# Editing a minibinder against an exposed strand of FabZ

An exposed β-strand poses a mixed chemical problem: its backbone needs hydrogen-bond partners, while its side chains place charged and nonpolar groups close together. The site examined here centred on such a strand in FabZ, a 3-hydroxyacyl-ACP dehydratase from Bacillota, and the binder was a 93-residue miniprotein. All structures and outcomes were computational predictions, untested by experiment.

Target sequence: MNFQEVNAILPQKFPLLMVDKVLEIFPNKKISTVKNITGNEMVFLGHFPNQAIFPGVYITEALAQSAILLFNEKKQGNSTLFLLYSTKMTFKSVVVPGDQLRMIVESRTVTASGVVVDAIAYVEDKIVAKGELIFSIKESLNKEEKSV

Starting binder sequence: DRFEFMYRRELPGGPELSIYRDPDTGDFLFIYDRDGRPTIRRSAEDAELARLARRMYRRYLEYDASDPADRREHRRLFRRFRRATDRIARYLQ

Here is the predicted structure of the unmutated complex.
């Protein structure tokens, strides 16, 4: 799944869009995605002016968007929104411009009202972040949702 | 036809394999896409592909039924399934 397809599916758009492509998808079970971290990203103006470090909350957002892609089938196109309910994240290494995030999200529990996923982010073969994301499921929300 | 999306993966070197299954017939549709040039094959029309697809589908069902809480076994079953898709990709290439 290329960037144009990702951009068409995700409700998050530039500058919050954090997934470049999907490498592998087993619907509702497992997804693998990529985000390239470049020196041109606006976040580095503020984080930090003298040292570019990709924010942990942006890694969490990228993992959350990967989870949305995992559960977004055309049959679910009834304006279903996944809202972050809680996150438990551990950040093991800094991520800098030039790195490529490789992300793996696996479903743990899937219900009509919410989902629990396990999420891991890598740079090369090293774990840079891992944790648990919990989403609530809502229908037909046209309002912008805030993510942390 | 009534093919339902089952699995998709980018292969080493850049090609994409997409797998669809008709739940009514058990037939499979495979799309092997290299550089926007797809090869489209049905298991019902190729006996060797049908054999590879049946082997792959047994592993698909084992992974799909496995408990995510048993993480080592769950991941082992997924790797077995993925290896079966590698055999199919090699056949279609």
């Amino acid at each position: 799944m290329n960037f144009q397809e990702v951009n068409a599916i995700l409700p998050q758009k530039f500058p919050l869009l954090m997934v470049d492509k999907v490498l592998e998808i087993f619907p509702n079970k497992k997804i693998s995605t990529v985000k390239n971290i470049t020196g041109n990203e606006m976040v580095f103006l503020g984080h930090f002016p003298n040292q570019a470090i990709f924010p942990g909350v942006y890694i969490t957002e990228a993992l959350a968007q990967s989870a949305i892609l995992l559960f977004n089938e055309k049959k679910q196109g009834n304006s279903t929104l996944f809202l972050l309910y809680s996150t438990k994240m551990t950040f093991k290494s800094v991520v800098v411009p030039g790195d490529q995030l490789r992300m793996i999200v696996e479903s743990r529990t899937v219900t009509a009202s919410g989902v629990v996923v396990d999420a891991i982010a890598y740079v090369e073969d090293k774990i840079v972040a891992k944790g648990e994301l919990i989403f609530s499921i809502k229908e037909s929300l046209n309002k912008e949702e805030k993510s942390v | 036809d009534r093919f339902e999306f089952m699995y998709r993966r980018e292969l080493p070197g850049g090609p994409e394999l997409s797998i669809y299954r008709d739940p009514d017939t058990g037939d499979f549709l495979f799309i092997y896409d290299r550089d926007g040039r797809p090869t489209i094959r049905r298991s019902a029309e190729d006996a060797e592909l049908a054999r590879l697809a049946r082997r792959m589908y047994r592993r698909y069902l084992e992974y799909d039924a496995s408990d995510p809480a048993d993480r080592r076994e769950h991941r082992r079953l997924f790797r077995r399934f993925r290896r079966a898709t590698d055999r199919i990709a090699r056949y279609l290439q």

In the starting model, the binder's first strand paired with the target's, Arg8 and Glu10 forming backbone hydrogen bonds to target Ile25 and Leu23, respectively. Both binder helices lay against target Phe26. Each design was made from, and compared with, the best so far, termed the incumbent.

## Phe5Val

The Phe5Val variant was predicted to engage the target less strongly than the starting binder did. Phe5, in the first strand, had rested against target Ile25 and Pro27, whereas valine only grazed Pro27 and Glu73. The shorter side chain probably could not cover this nonpolar patch, and the edit was dropped.

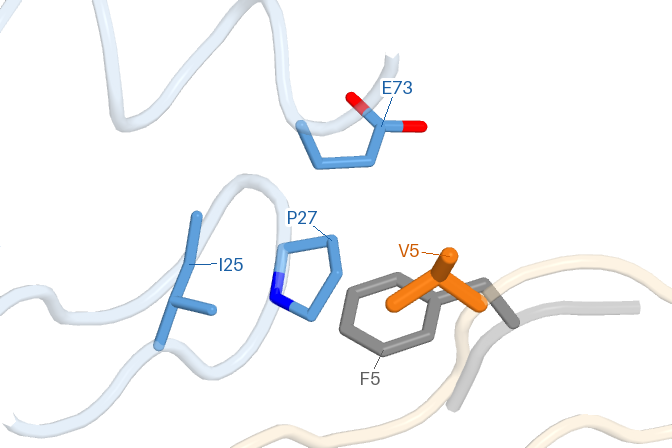
Phe5Val beside target Ile25, Pro27 and Glu73, with the old side chain in gray, the new one in orange and target residues in blue. Each close-up shows one of several predicted models, with close polar atoms joined by dashes; some don't hold up in repeat predictions, and the text doesn't count them.

## Tyr60Ile

Tyr60Ile destabilized the modelled complex and was discarded. Both side chains reached target Phe26 from the first helix, but binder Phe81 lost its contact with that ring, and binder Asp64 lost a backbone hydrogen bond to target Lys29. β-branched isoleucine may have fitted the helix awkwardly and disturbed its neighbours.

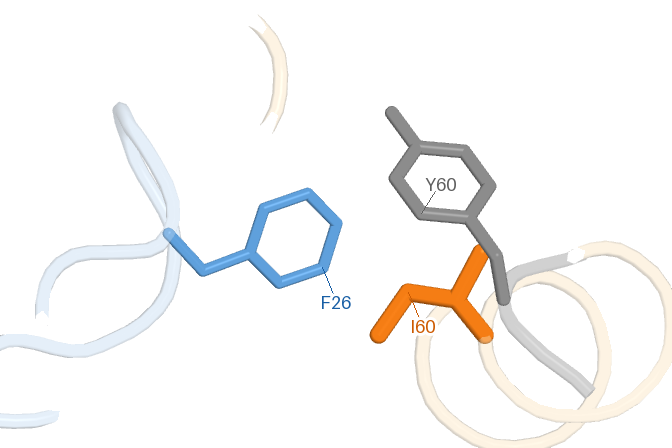
Tyr60Ile beside target Phe26.

## Arg8Phe

According to the model, Arg8Phe probably raised affinity, and it became the incumbent. Arginine had contributed only its backbone pairing with target Ile25. Phenylalanine kept this and laid its ring against target Met1 and Leu23, suggesting that the gain came from burying nonpolar surface beside the paired strands.

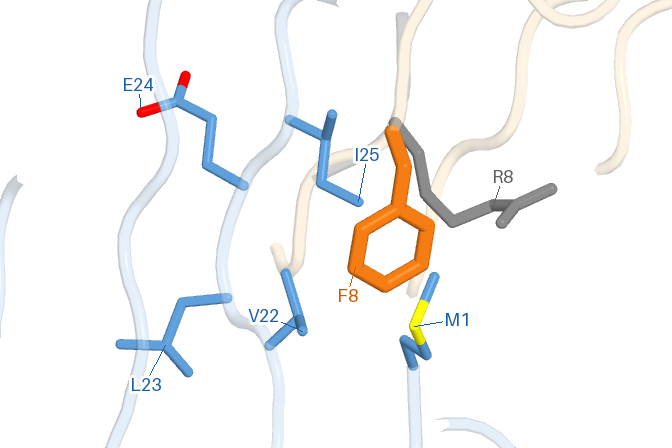
Arg8Phe among target Met1, Val22, Leu23, Glu24 and Ile25.

## Phe78His

The Phe78His variant was predicted to bind more strongly than the incumbent and was carried forward. In the second helix, Phe78 had lain against target Glu24, Phe26 and Lys30. Histidine still touched Phe26 but also hydrogen-bonded to Glu24. A polar ring plausibly suited a spot where an aromatic side chain adjoined charged ones.

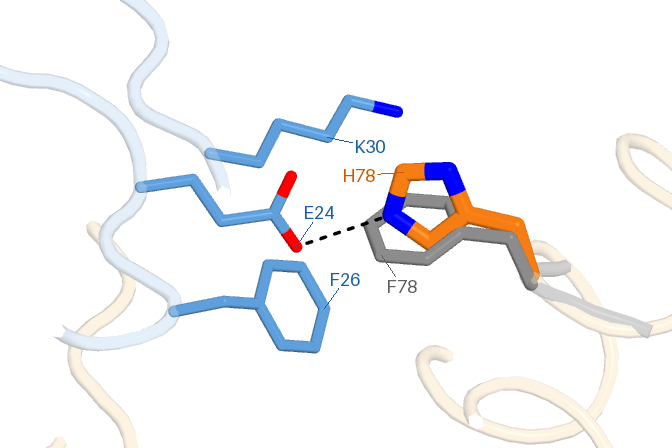
Phe78His with target Glu24, Phe26 and Lys30, the old binder laid onto the new pose.

## Ala50Gly

Ala50Gly left the computed stability of the complex essentially unchanged and was not adopted. Neither residue made a lasting contact with the target from this position in the first helix, and glycine's greater flexibility had no evident cost.

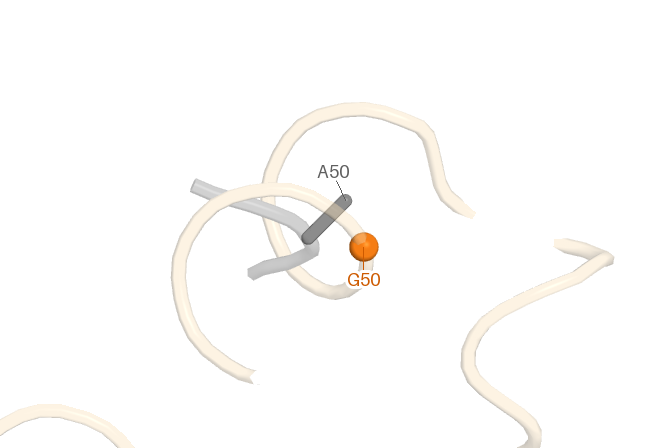
Ala50Gly, with no target residue close enough to be drawn.

## Arg79Gln

Arg79Gln probably did not alter affinity, according to the model, and the incumbent stood. Although next to His78 in the second helix, neither side chain held a contact with the target, so the lost charge apparently mattered little.

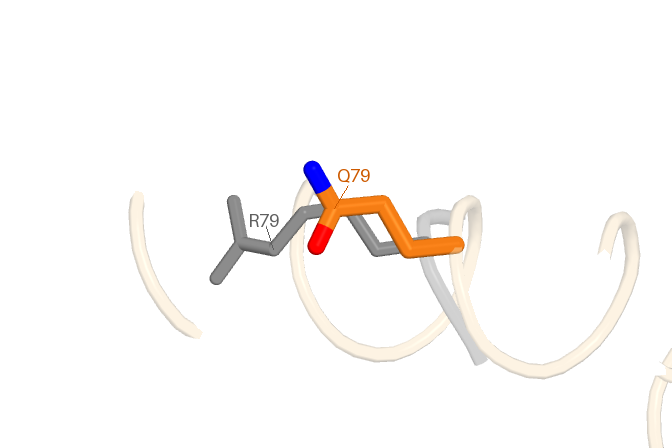
Arg79Gln, with no target residue near enough to be shown.

## Tyr60Ala

The Tyr60Ala variant was predicted to engage the target about as strongly as the incumbent did and was not kept. Alanine still touched target Phe26. Binder Asp64 lost its salt bridge to target Lys29, while binder Tyr63 gained contact with that lysine. The tyrosine ring thus seemed dispensable, pointing to isoleucine's shape as the earlier problem, although that edit had been made in a different background.

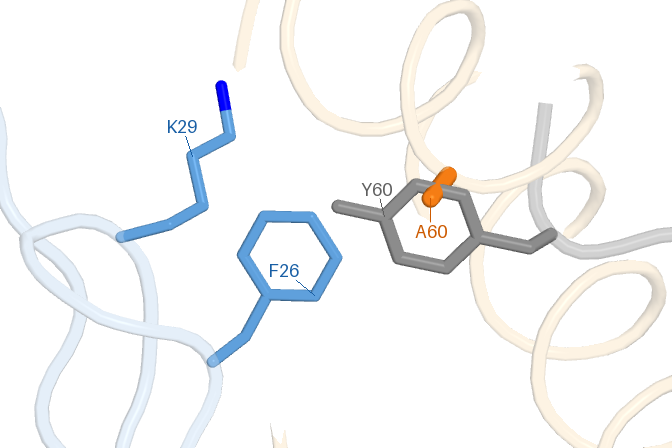
Tyr60Ala near target Phe26 and Lys29.

## Glu16Arg/Arg75Glu/Leu77Ala/Arg79Gln

Together, Glu16Arg/Arg75Glu/Leu77Ala/Arg79Gln stabilized the modelled complex, and all four edits entered the incumbent. Glu16, in the second strand, had hydrogen-bonded to the backbone of target Met1 but sat near the like charge of target Glu5. Arginine formed a salt bridge with Glu5 instead. In the second helix, Glu75 brushed target Lys30, which Arg75 had not steadily reached, and positions 77 and 79 remained out of contact. Turning repulsion into attraction at position 16 was a plausible explanation, but that edit was never tested alone.

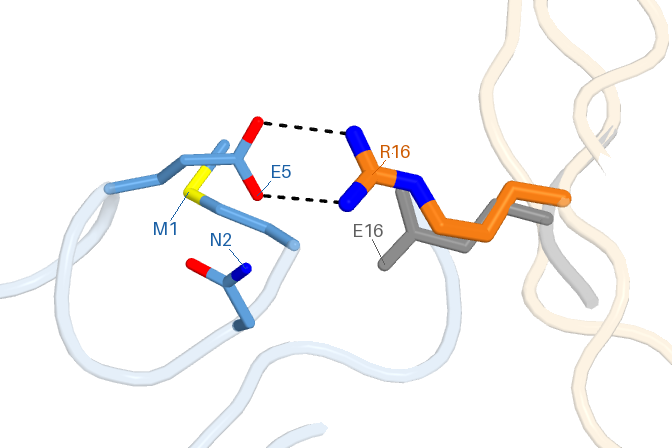
Glu16Arg near target Met1, Asn2 and Glu5.

## Met6Thr

By the model's estimate, Met6Thr sharply lowered affinity, and it was rejected. Met6, in the first strand, had only skimmed target Ile25, Phe26 and Pro27. Threonine settled against Pro27, while the adjacent binder Phe5 lost its contacts with target Ile25, Pro27 and Glu73. Methionine may therefore have mattered mainly by holding its neighbour in place.

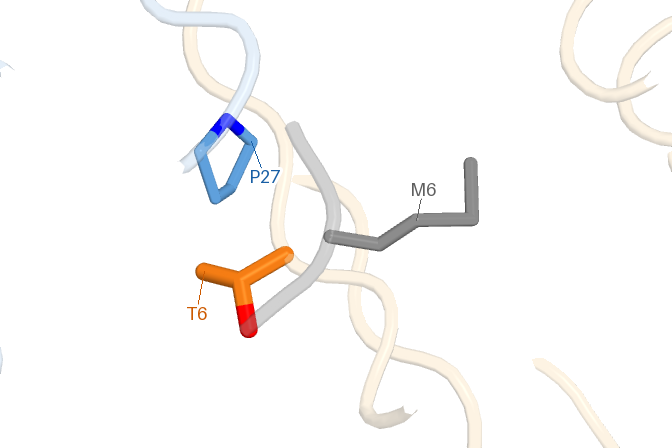
Met6Thr beside target Pro27.

## Arg9Met/Arg16Lys/Tyr63Trp/Asp64Asn

The Arg9Met/Arg16Lys/Tyr63Trp/Asp64Asn variant was predicted to bind less strongly than the incumbent and was set aside. Met9, like the arginine before it, made only glancing contact with target Leu23 and Glu24, and Lys16 preserved the salt bridge to target Glu5. In the first helix, Trp63 extended beyond target Phe26 to Lys29 and Lys30, while Asn64 replaced the salt bridge to Lys29 with a hydrogen bond. Losing that charge pair might have contributed, but it had also disappeared in Tyr60Ala without net cost, and no single edit could be blamed.

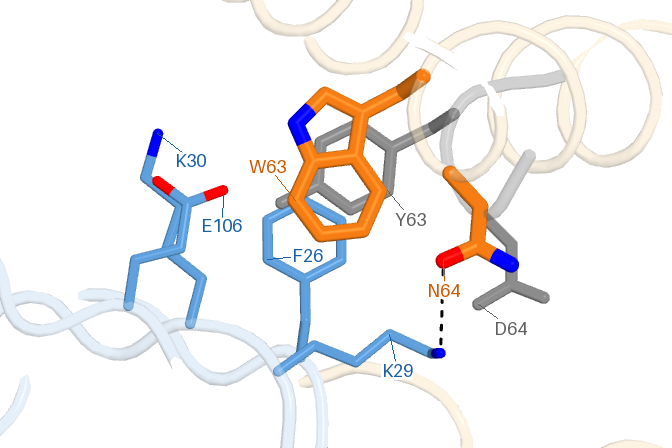
Tyr63Trp and Asp64Asn near target Phe26, Lys29, Lys30 and Glu106.

## Tyr63Phe

Tyr63Phe left the modelled complex about as stable as before and was not retained. Phenylalanine lay against target Phe26 as tyrosine had, suggesting that the hydroxyl added little.

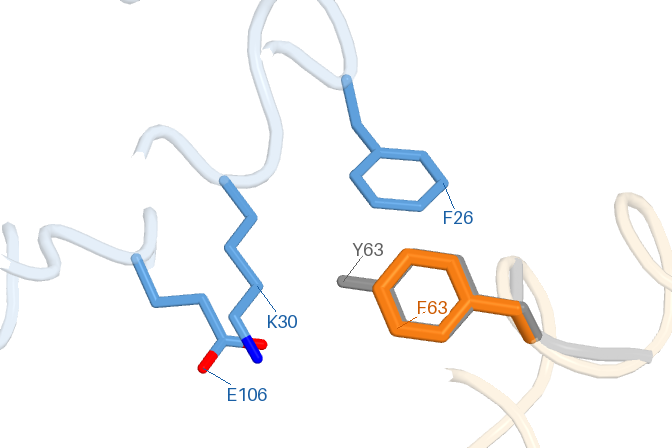
Tyr63Phe near target Phe26, Lys30 and Glu106.

## Arg71Glu

The model indicated that Arg71Glu probably did not change affinity, and the incumbent remained. Arg71, in the second helix, by then only grazed target Ile120, and glutamate made no persistent contact. This peripheral position apparently tolerated either charge.

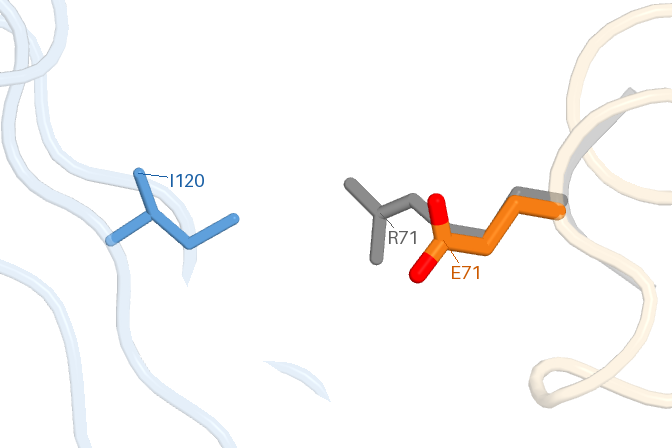
Arg71Glu near target Ile120.

## Met6Ser/Pro68Leu/Phe81Arg/Arg82Thr

The Met6Ser/Pro68Leu/Phe81Arg/Arg82Thr variant was predicted to engage the target far less strongly and was abandoned. It could not be placed reliably on the target, so its contacts were unknown. In the incumbent, Met6 had adjoined Phe5, and the loop residue Pro68 had touched target Glu106. From the second helix, Phe81 had met target Phe26 and Arg82 had formed a salt bridge with target Glu24. The Met6Thr result made position 6 a suspect, but any of the four edits could have contributed.

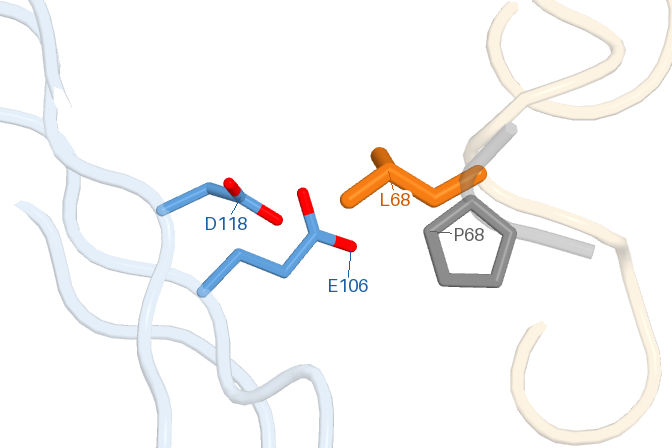
Pro68Leu near target Glu106 and Asp118, the variant laid onto the earlier design's pose.

## Tyr63Trp

Alone, Tyr63Trp made no appreciable difference to the computed stability of the complex and was not adopted. The larger ring again added target Lys29 and Lys30 to its contact with Phe26, without evident benefit. The earlier loss with Trp63 therefore probably arose from the accompanying edits or their combination.

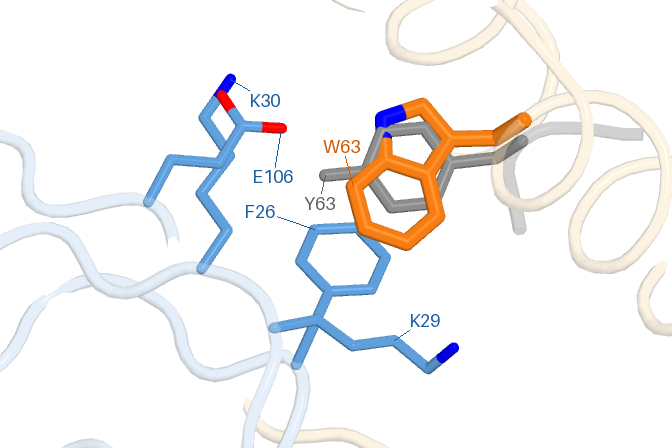
Tyr63Trp near target Phe26, Lys29, Lys30 and Glu106.

## His78Phe

According to the model, His78Phe lowered affinity greatly, and the reversion was rejected. In the incumbent, His78 hydrogen-bonded to both target Glu24 and Lys30 while touching Phe26. Phenylalanine lay against the charged pair without those bonds and lost the Phe26 contact. Binder Phe8 also parted from the side of target Ile25, and binder His74 lost a hydrogen bond to target Glu106. Substitutions in both directions thus suggested that this position needed a ring able to hydrogen-bond.

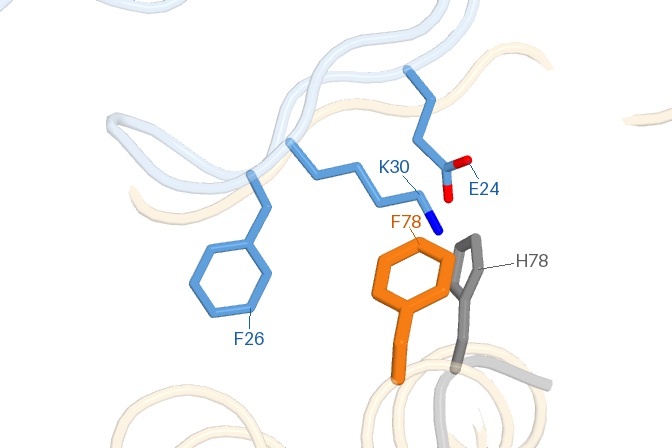
His78Phe among target Glu24, Phe26 and Lys30.

## The final design

The best design carried Arg8Phe/Glu16Arg/Arg75Glu/Leu77Ala/Phe78His/Arg79Gln. It was predicted to bind far better than the starting binder, with a confidently modelled interface.

Final binder sequence: DRFEFMYFRELPGGPRLSIYRDPDTGDFLFIYDRDGRPTIRRSAEDAELARLARRMYRRYLEYDASDPADRREHERAHQRFRRATDRIARYLQ

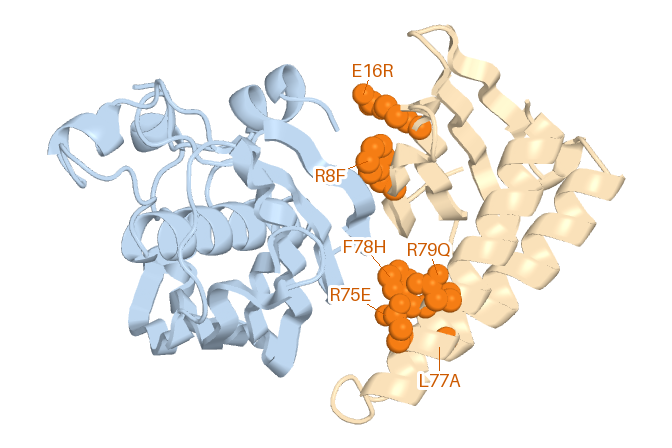
The whole final complex, with the target in pale blue, the binder in pale orange and side chains that differ from the start as orange spheres.

## What this target wants from a binder

The predictions favoured a strand paired with target Leu23 and Ile25 and equipped with large nonpolar side chains: binder Phe5 over target Ile25 and Pro27, and binder Phe8 over target Met1, Leu23 and Ile25, with Met6 preserved. They also favoured histidine at binder position 78, hydrogen-bonding to target Glu24 and Lys30 beside Phe26.

Binder Tyr60, Tyr63 and Phe81 surrounded target Phe26, although position 60 tolerated alanine and position 63 accepted each aromatic residue tried. Salt bridges joined binder Glu10, Arg16, Asp64 and Arg82 to target Lys21, Glu5, Lys29 and Glu24, respectively, but their individual contributions were not isolated. The edits at binder positions 50, 71 and 79 made little difference alone.

The predictions disfavoured shortening binder Phe5 or Met6, placing isoleucine at position 60, and setting a purely nonpolar ring at position 78 against the target's charged pair.